Biochemist: This site on an ankyrin from Bacillales mixes aromatic rings and histidines with charged side chains. How does an 83-residue minibinder cover the greasy parts without stranding polar groups away from water?

The target is: MMNGNPLDKELVREFIFAAHGDFAKVQVLYEQEPALLHAVMNWDTGDWESGLGAAAHTGRRDIASFLLARGARMDIFTAAMLGNLAIVQAMIEAQPEALTATGAHGIPLLHHAKMGGEQAQPVFDYLQTKMTEEATA

The starting binder is: MKLKKPKSKEEFLEELIKEVKEAKNATEAFEILIEARAILKKKFGLSSYVNFFLDEDNSYFFELTIEEGDKGPPISIIIIKYR

Predicted complex (target, then binder):
Amino acid sequence: MMNGNPLDKELVREFIFAAHGDFAKVQVLYEQEPALLHAVMNWDTGDWESGLGAAAHTGRRDIASFLLARGARMDIFTAAMLGNLAIVQAMIEAQPEALTATGAHGIPLLHHAKMGGEQAQPVFDYLQTKMTEEATA
Amino acid sequence: MKLKKPKSKEEFLEELIKEVKEAKNATEAFEILIEARAILKKKFGLSSYVNFFLDEDNSYFFELTIEEGDKGPPISIIIIKYR
């Protein structure tokens, strides 16, 4: 009989909190329960966060790369942190509202690019230009 | 019976800082800040975001940033270190 609650909430919370910077713990928990890869935590206010999302807004390329290699789903926030300009451009062209979107914890898209450092500078510059064009239009 | 007026933004933030300082661990502090973000929006109409960083000594720094819109740059109010 299938269980309607596939993962323990405390385990999910532990995994997602670890994904903000504790790579060793992410690896241990993933190996114990691979289903955590796609788990999403509601921080009680409708603030939804996945492990990949946590790595994205903290700039943790090592954690993000680990999760992506195992099938985590790319999103615009992770692409921005990683510096993937082609993905960010395509997604904004397809959905212009994404320019002002926020990720987990209300964190703006531009901040994710900032956390990506030098590699993400082209994305940061692109986003800043687009935001300036929207403010003056 | 007197109706309590809503707290000002400043009074709310003072109380928030106290609650975060009294948190038992990093996770509890983070959850208090996330809840504060919802209250800022509902009661004061203010957009905000919460971020944190894990530094090299495994300490967390938490930051609540409140957007001022056209009035100026965002205001960063709470940076709290936990181990």

Structural biologist: It offers its second helix and first strand. Every structure and outcome here is a computer prediction, not a measurement. Each trial swaps binder residues in the best design so far, the reference.

Biochemist: S48 grazes the target's H105 and G106, and Y60 rests on its F17. What do S48Y and Y60V do to binding?

Structural biologist: Predicted binding weakens. No reliable bound arrangement emerges, so I cannot trace the loss to either swap.

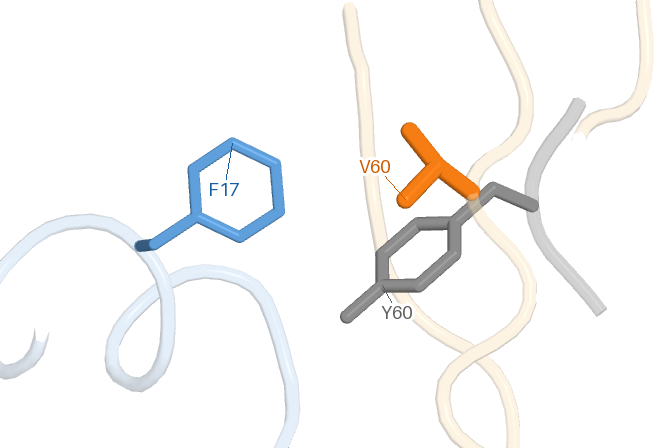
Y60V beside the target's F17, with the old side chain gray, the new one orange and target residues blue. Only one of the repeated predictions is pictured each time, with dashes for its possible hydrogen bonds; a bond that most other predictions lack is treated as absent in the text.

Biochemist: Y49 lies against the target's G106, I107 and P108. Is Y49F an upgrade?

Structural biologist: More of a predicted sidegrade. Phenylalanine keeps all those contacts, suggesting that the hydroxyl adds little. The starting design remains the reference.

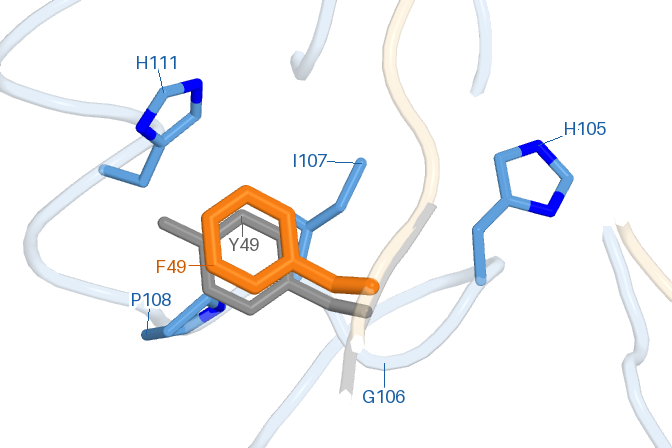
Y49F with the target's H105, G106, I107, P108 and H111.

Biochemist: N51 hydrogen-bonds to the target's H57 and H111 and touches I107, while E67 has no steady partner. Do N51K and E67R improve or spoil binding?

Structural biologist: Neither, in the model, so both are dropped. K51 bonds to H111 but not H57, and R67 only brushes P108. The H57 bond may be dispensable.

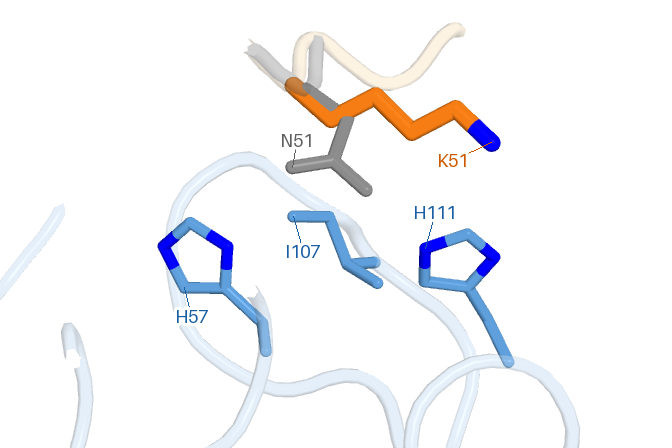
N51K with the target's H57, I107 and H111.

Biochemist: E31 leans on the target's W43. Is E31L harmful or helpful?

Structural biologist: It is computed to be roughly neutral. Leucine also leans on W43, and the extra greasiness apparently buys nothing. E31 stays.

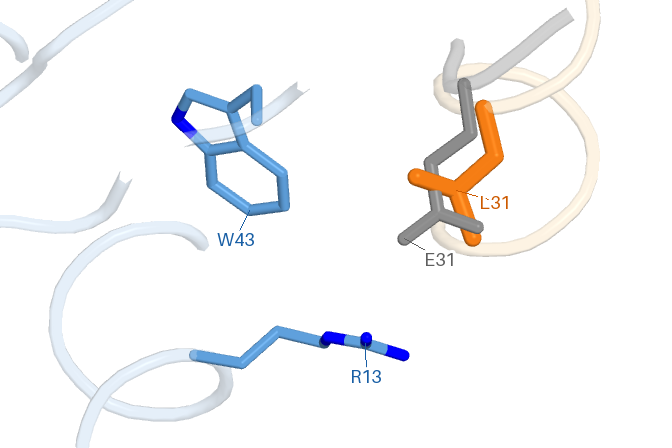
E31L with the target's R13 and W43.

Biochemist: L54 sits against the target's G21. Is L54R beneficial?

Structural biologist: Yes, the prediction improves. Arginine forms a salt bridge with the target's D22, and a positive charge probably suits this acidic loop better than a hydrocarbon does. This becomes the reference.

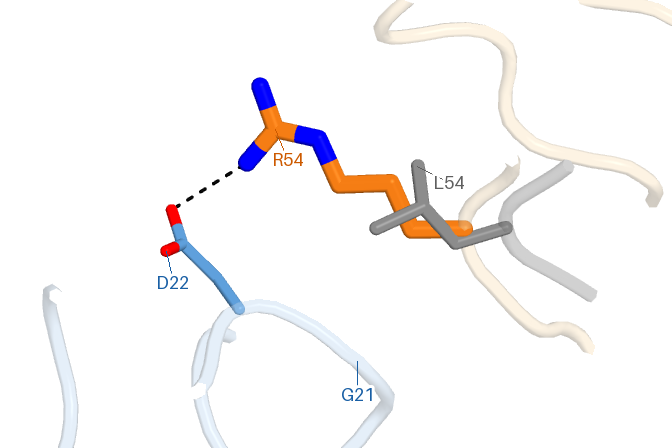
L54R with the target's G21 and D22.

Biochemist: F30 contacts the target's F17, W43 and H105, and N51 still bonds to H57 and H111. With F30L and N51A, does the binder hold on more tightly?

Structural biologist: Seemingly yes, as modelled, and both carry forward. L30 keeps the same ring partners, A51 gives up the hydrogen bonds, and the binder's I34 gains contact with W43. Smaller side chains may let the surfaces settle together, though neither swap is isolated.

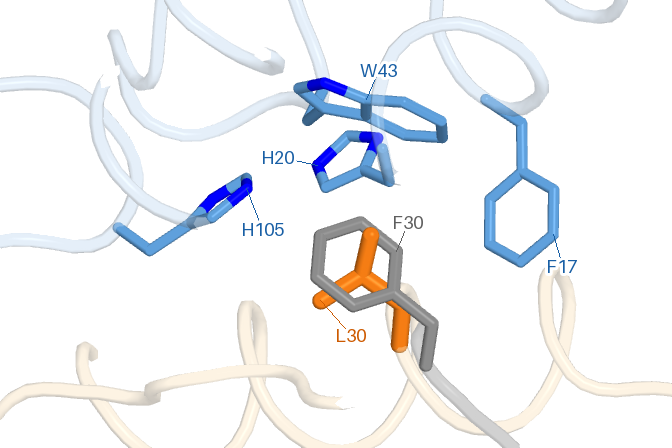
F30L with the target's F17, H20, W43 and H105.

Biochemist: Here E31 salt-bridges to the target's R13 besides touching W43, and V50 makes a backbone hydrogen bond with its H105. What follows from E31W and V50L?

Structural biologist: Weaker predicted binding, so the reference stands. W31 spreads over the target's M41, W43 and D44 without the salt bridge. L50 keeps the backbone bond, but the binder's L30 loses H105. Added bulk at either position may disturb the fit.

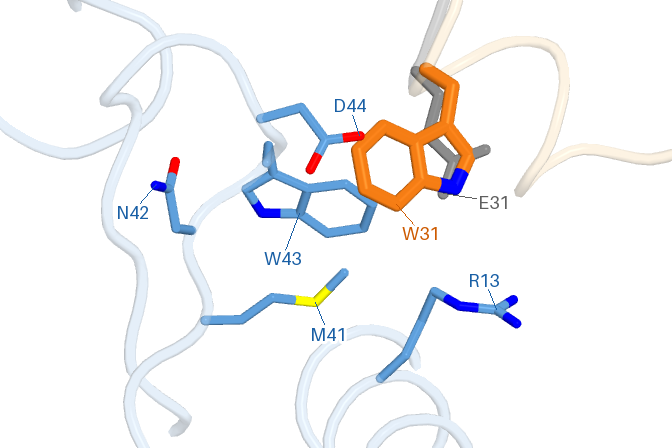
E31W with the target's R13, M41, N42, W43 and D44.

Biochemist: T27 touches the target's R13, F17 and W43, while E35 has no steady contact. Are T27R and E35K an upgrade?

Structural biologist: Yes, a predicted upgrade, and the new reference. R27 keeps those contacts and adds a salt bridge to the target's E10, while K35 skims D44 and T45. Both add positive charge near acidic residues, so either could contribute.

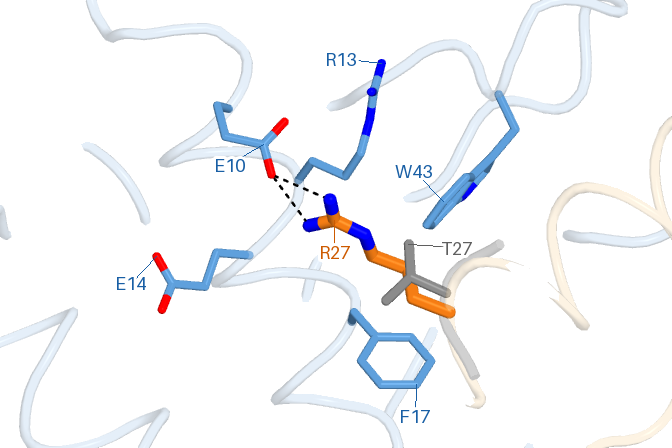
T27R with the target's E10, R13, E14, F17 and W43.

Biochemist: F52 nestles against the target's F17 and H20, and I79 has no lasting target contact. Do F52I and I79T tend to improve or spoil binding?

Structural biologist: They seem to do neither in the prediction, and are not kept. I52 trades F17 for H57 and T58 while retaining H20, perhaps an even exchange. T79 finds no partner.

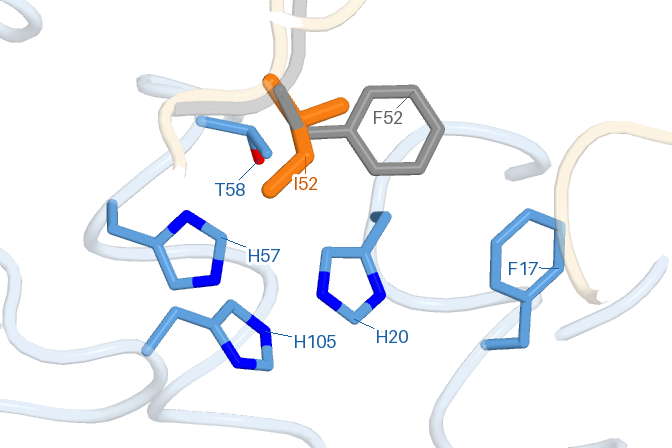
F52I with the target's F17, H20, H57, T58 and H105.

Biochemist: E31 rests on the target's W43, and F53 on its M115. Are E31F and F53V harmful or helpful?

Structural biologist: Neither; the modelled effect is about neutral, and the reference holds. F31 touches W43 and D44, while V53 lets go of M115. Unless the effects cancel, the ring at 53 contributes little.

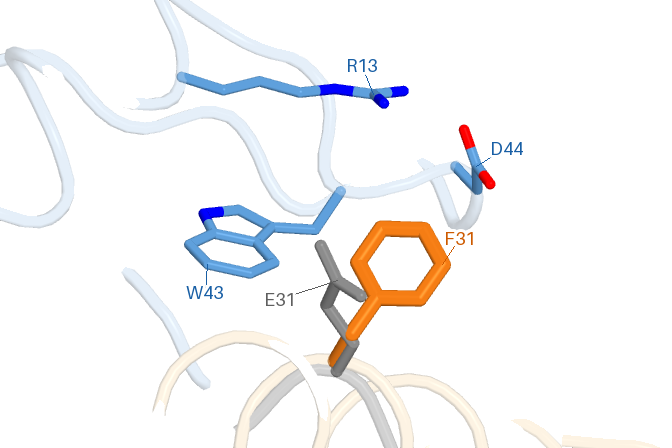
E31F with the target's R13, W43 and D44.

Biochemist: Take E31, on W43, together with A38, on the target's T45. Are E31K and A38R beneficial?

Structural biologist: No, they are predicted to be inconsequential, and neither stays. K31 still lies on W43, and R38 forms a salt bridge with the target's D44. An exposed ion pair may barely repay the water it displaces.

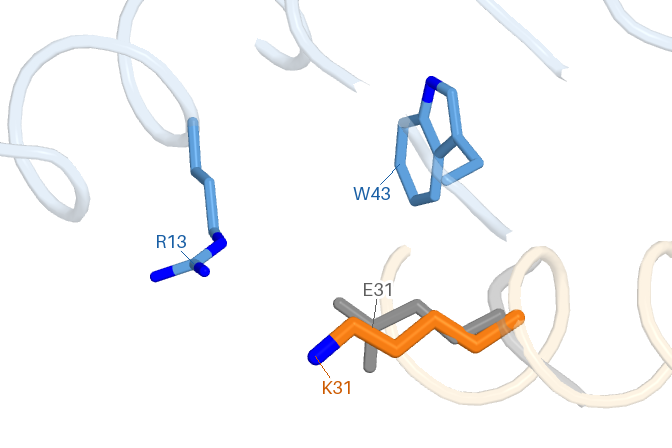
E31K with the target's R13 and W43.

Biochemist: A38 still meets the target's T45, and F52 its F17 and H20. Does the variant with A38P and F52Y hold on more tightly?

Structural biologist: Seemingly not; its predicted grip loosens greatly, and it is discarded. Both residues keep their partners, but the binder's R37 loses a salt bridge to the target's D47. Proline may distort the helix beside R37, though the added hydroxyl at 52 could also be costly.

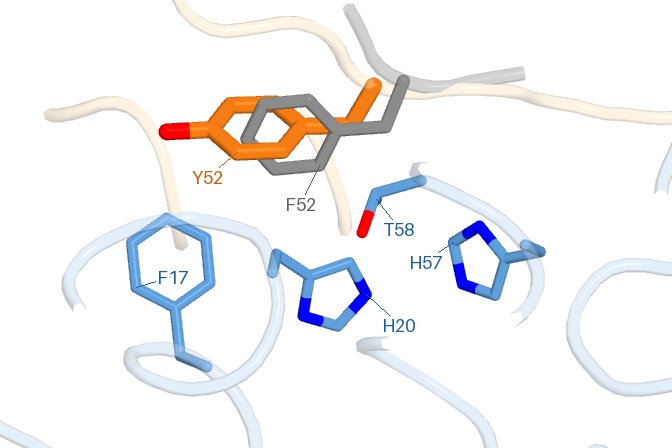
F52Y with the target's F17, H20, H57 and T58.

Biochemist: A51 only just reaches the target's I107 and H111. What consequence does A51Y have?

Structural biologist: Binding is expected to weaken, so alanine stays. Tyrosine makes fuller contact with both, so the contacts alone do not explain it. Since lysine was tolerated earlier, I suspect the broad, rigid ring rather than length.

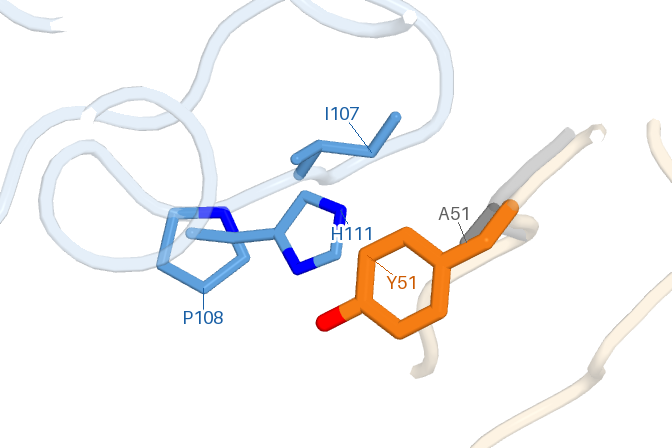
A51Y with the target's I107, P108 and H111.

Biochemist: I34 contacts the target's W43, D47 and H105, and F53 its M115. Are I34M and F53Y an upgrade?

Structural biologist: No, a large predicted downgrade, leaving the reference in place. M34 loses D47, while Y53 adds H111. Flexible methionine may fill the space less well than branched isoleucine, but these modest changes hardly explain the drop, and either swap could be responsible.

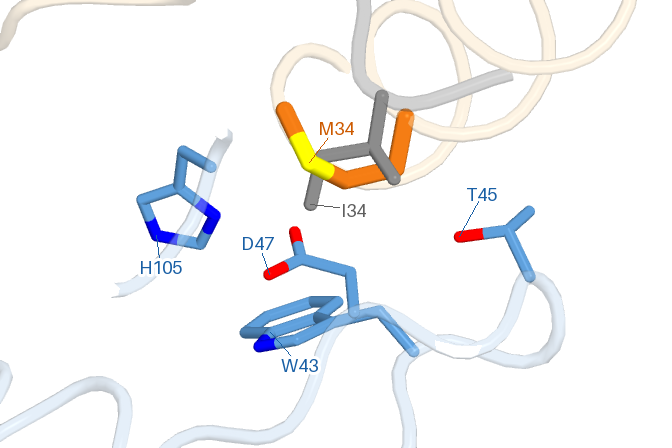
I34M with the target's W43, T45, D47 and H105.

Biochemist: F52 lies on the target's F17 and H20, and F53 on its M115. Do F52I and F53Q improve or spoil binding?

Structural biologist: They improve it in the model, and this becomes the reference. I52 meets H20, H57 and H105, and Q53 keeps M115. The binder's R54 also engages D22, and its Y60 touches F17. F52I made no difference alongside I79T, so glutamine or the combination may matter, perhaps by letting the strand reseat.

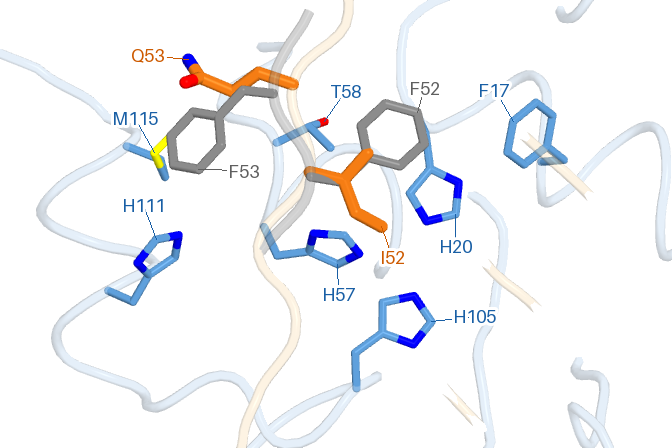
F52I and F53Q with the target's F17, H20, H57, T58, H105, H111 and M115.

Biochemist: R37 salt-bridges to the target's D47, and both touches H105 and hydrogen-bonds to its backbone. Is R37Y harmful or helpful?

Structural biologist: Very harmful, by prediction, so arginine remains. Tyrosine hydrogen-bonds to D47 and touches H105, but the salt bridge and backbone bond vanish, as does a bond from the binder's R54 to the target's G21 backbone. A lone hydroxyl probably cannot replace a charged group with several hydrogen-bond donors.

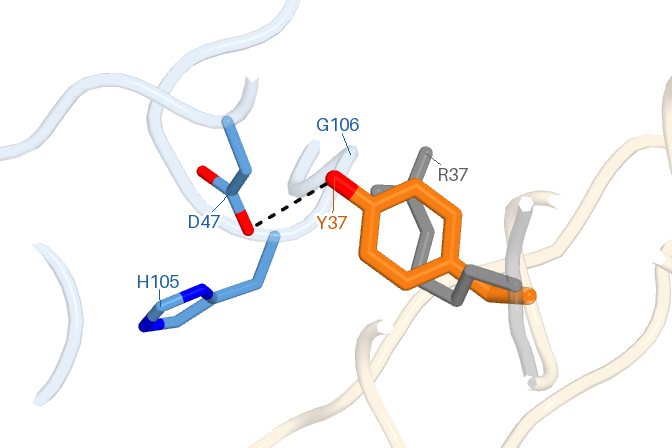
R37Y with the target's D47, H105 and G106.

Biochemist: L30 sits among the target's F17, W43 and H105, and I52 against its H20, H57 and H105. Are L30D and I52V beneficial?

Structural biologist: No, they are computed to be severely detrimental, and are dropped. The model finds no dependable placement for the binder. Burying a carboxylate among those rings is the likelier cause, though shortening residue 52 may contribute.

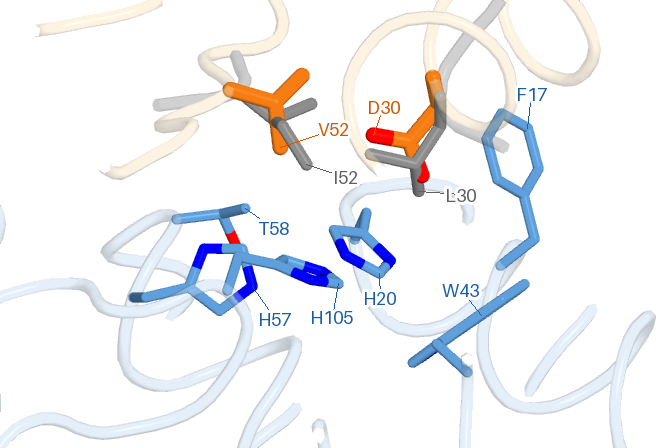
L30D and I52V with the target's F17, H20, W43, H57, T58 and H105.

Biochemist: A26 rests on the target's F17, and I34 on its W43, T45, D47 and H105. With A26G and I34V, does the binder hold on more tightly?

Structural biologist: Seemingly not; the modelled grip loosens. G26 scarcely reaches F17, while V34 keeps its partners with one carbon fewer. Thinner packing, or a helix loosened by glycine, could account for it.

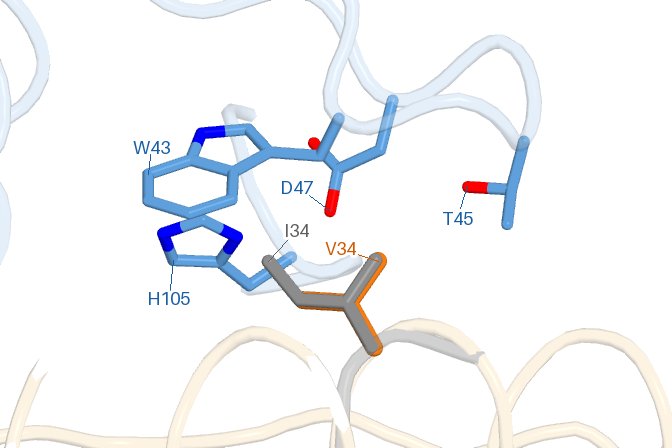
I34V with the target's W43, T45, D47 and H105.

Biochemist: Which design comes out best overall?

Structural biologist: The reference carrying T27R, F30L, E35K, N51A, F52I, F53Q and L54R. It is predicted to bind far better than the start, with a confidently modelled interface.

Its sequence is: MKLKKPKSKEEFLEELIKEVKEAKNAREALEILIKARAILKKKFGLSSYVAIQRDEDNSYFFELTIEEGDKGPPISIIIIKYR

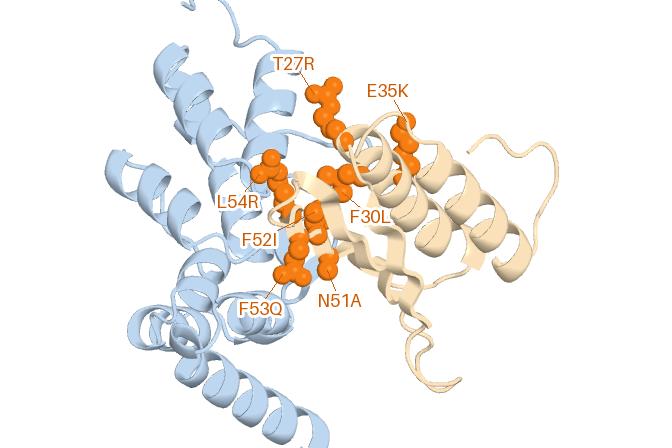
The final complex, with the target pale blue, the binder pale orange and side chains that differ from the start as orange spheres.

Biochemist: So what does this target want from a binder?

Structural biologist: The predictions favor a nonpolar center, with binder L30 and I34 against the target's W43 and H105, and A26, L30 and Y60 on its F17. Around that, they favor arginines facing target acids: R37 with D47, R54 with D22 and, less cleanly isolated, R27 with E10.

Along the first strand, they favor a ring at 49 over the target's G106 to P108, and keep the backbone bond from 50 to its H105. Alanine at 51, isoleucine at 52 and glutamine at 53 fare well, though each arrives with another swap. Position 31 accepts several chemistries.

Avoid tyrosine at 37 or 51. On the weaker evidence of paired swaps, also avoid an acid at 30, proline or glycine in the contact helix, and replacing I34 or Y60. An extra contact does not by itself mean stronger predicted binding.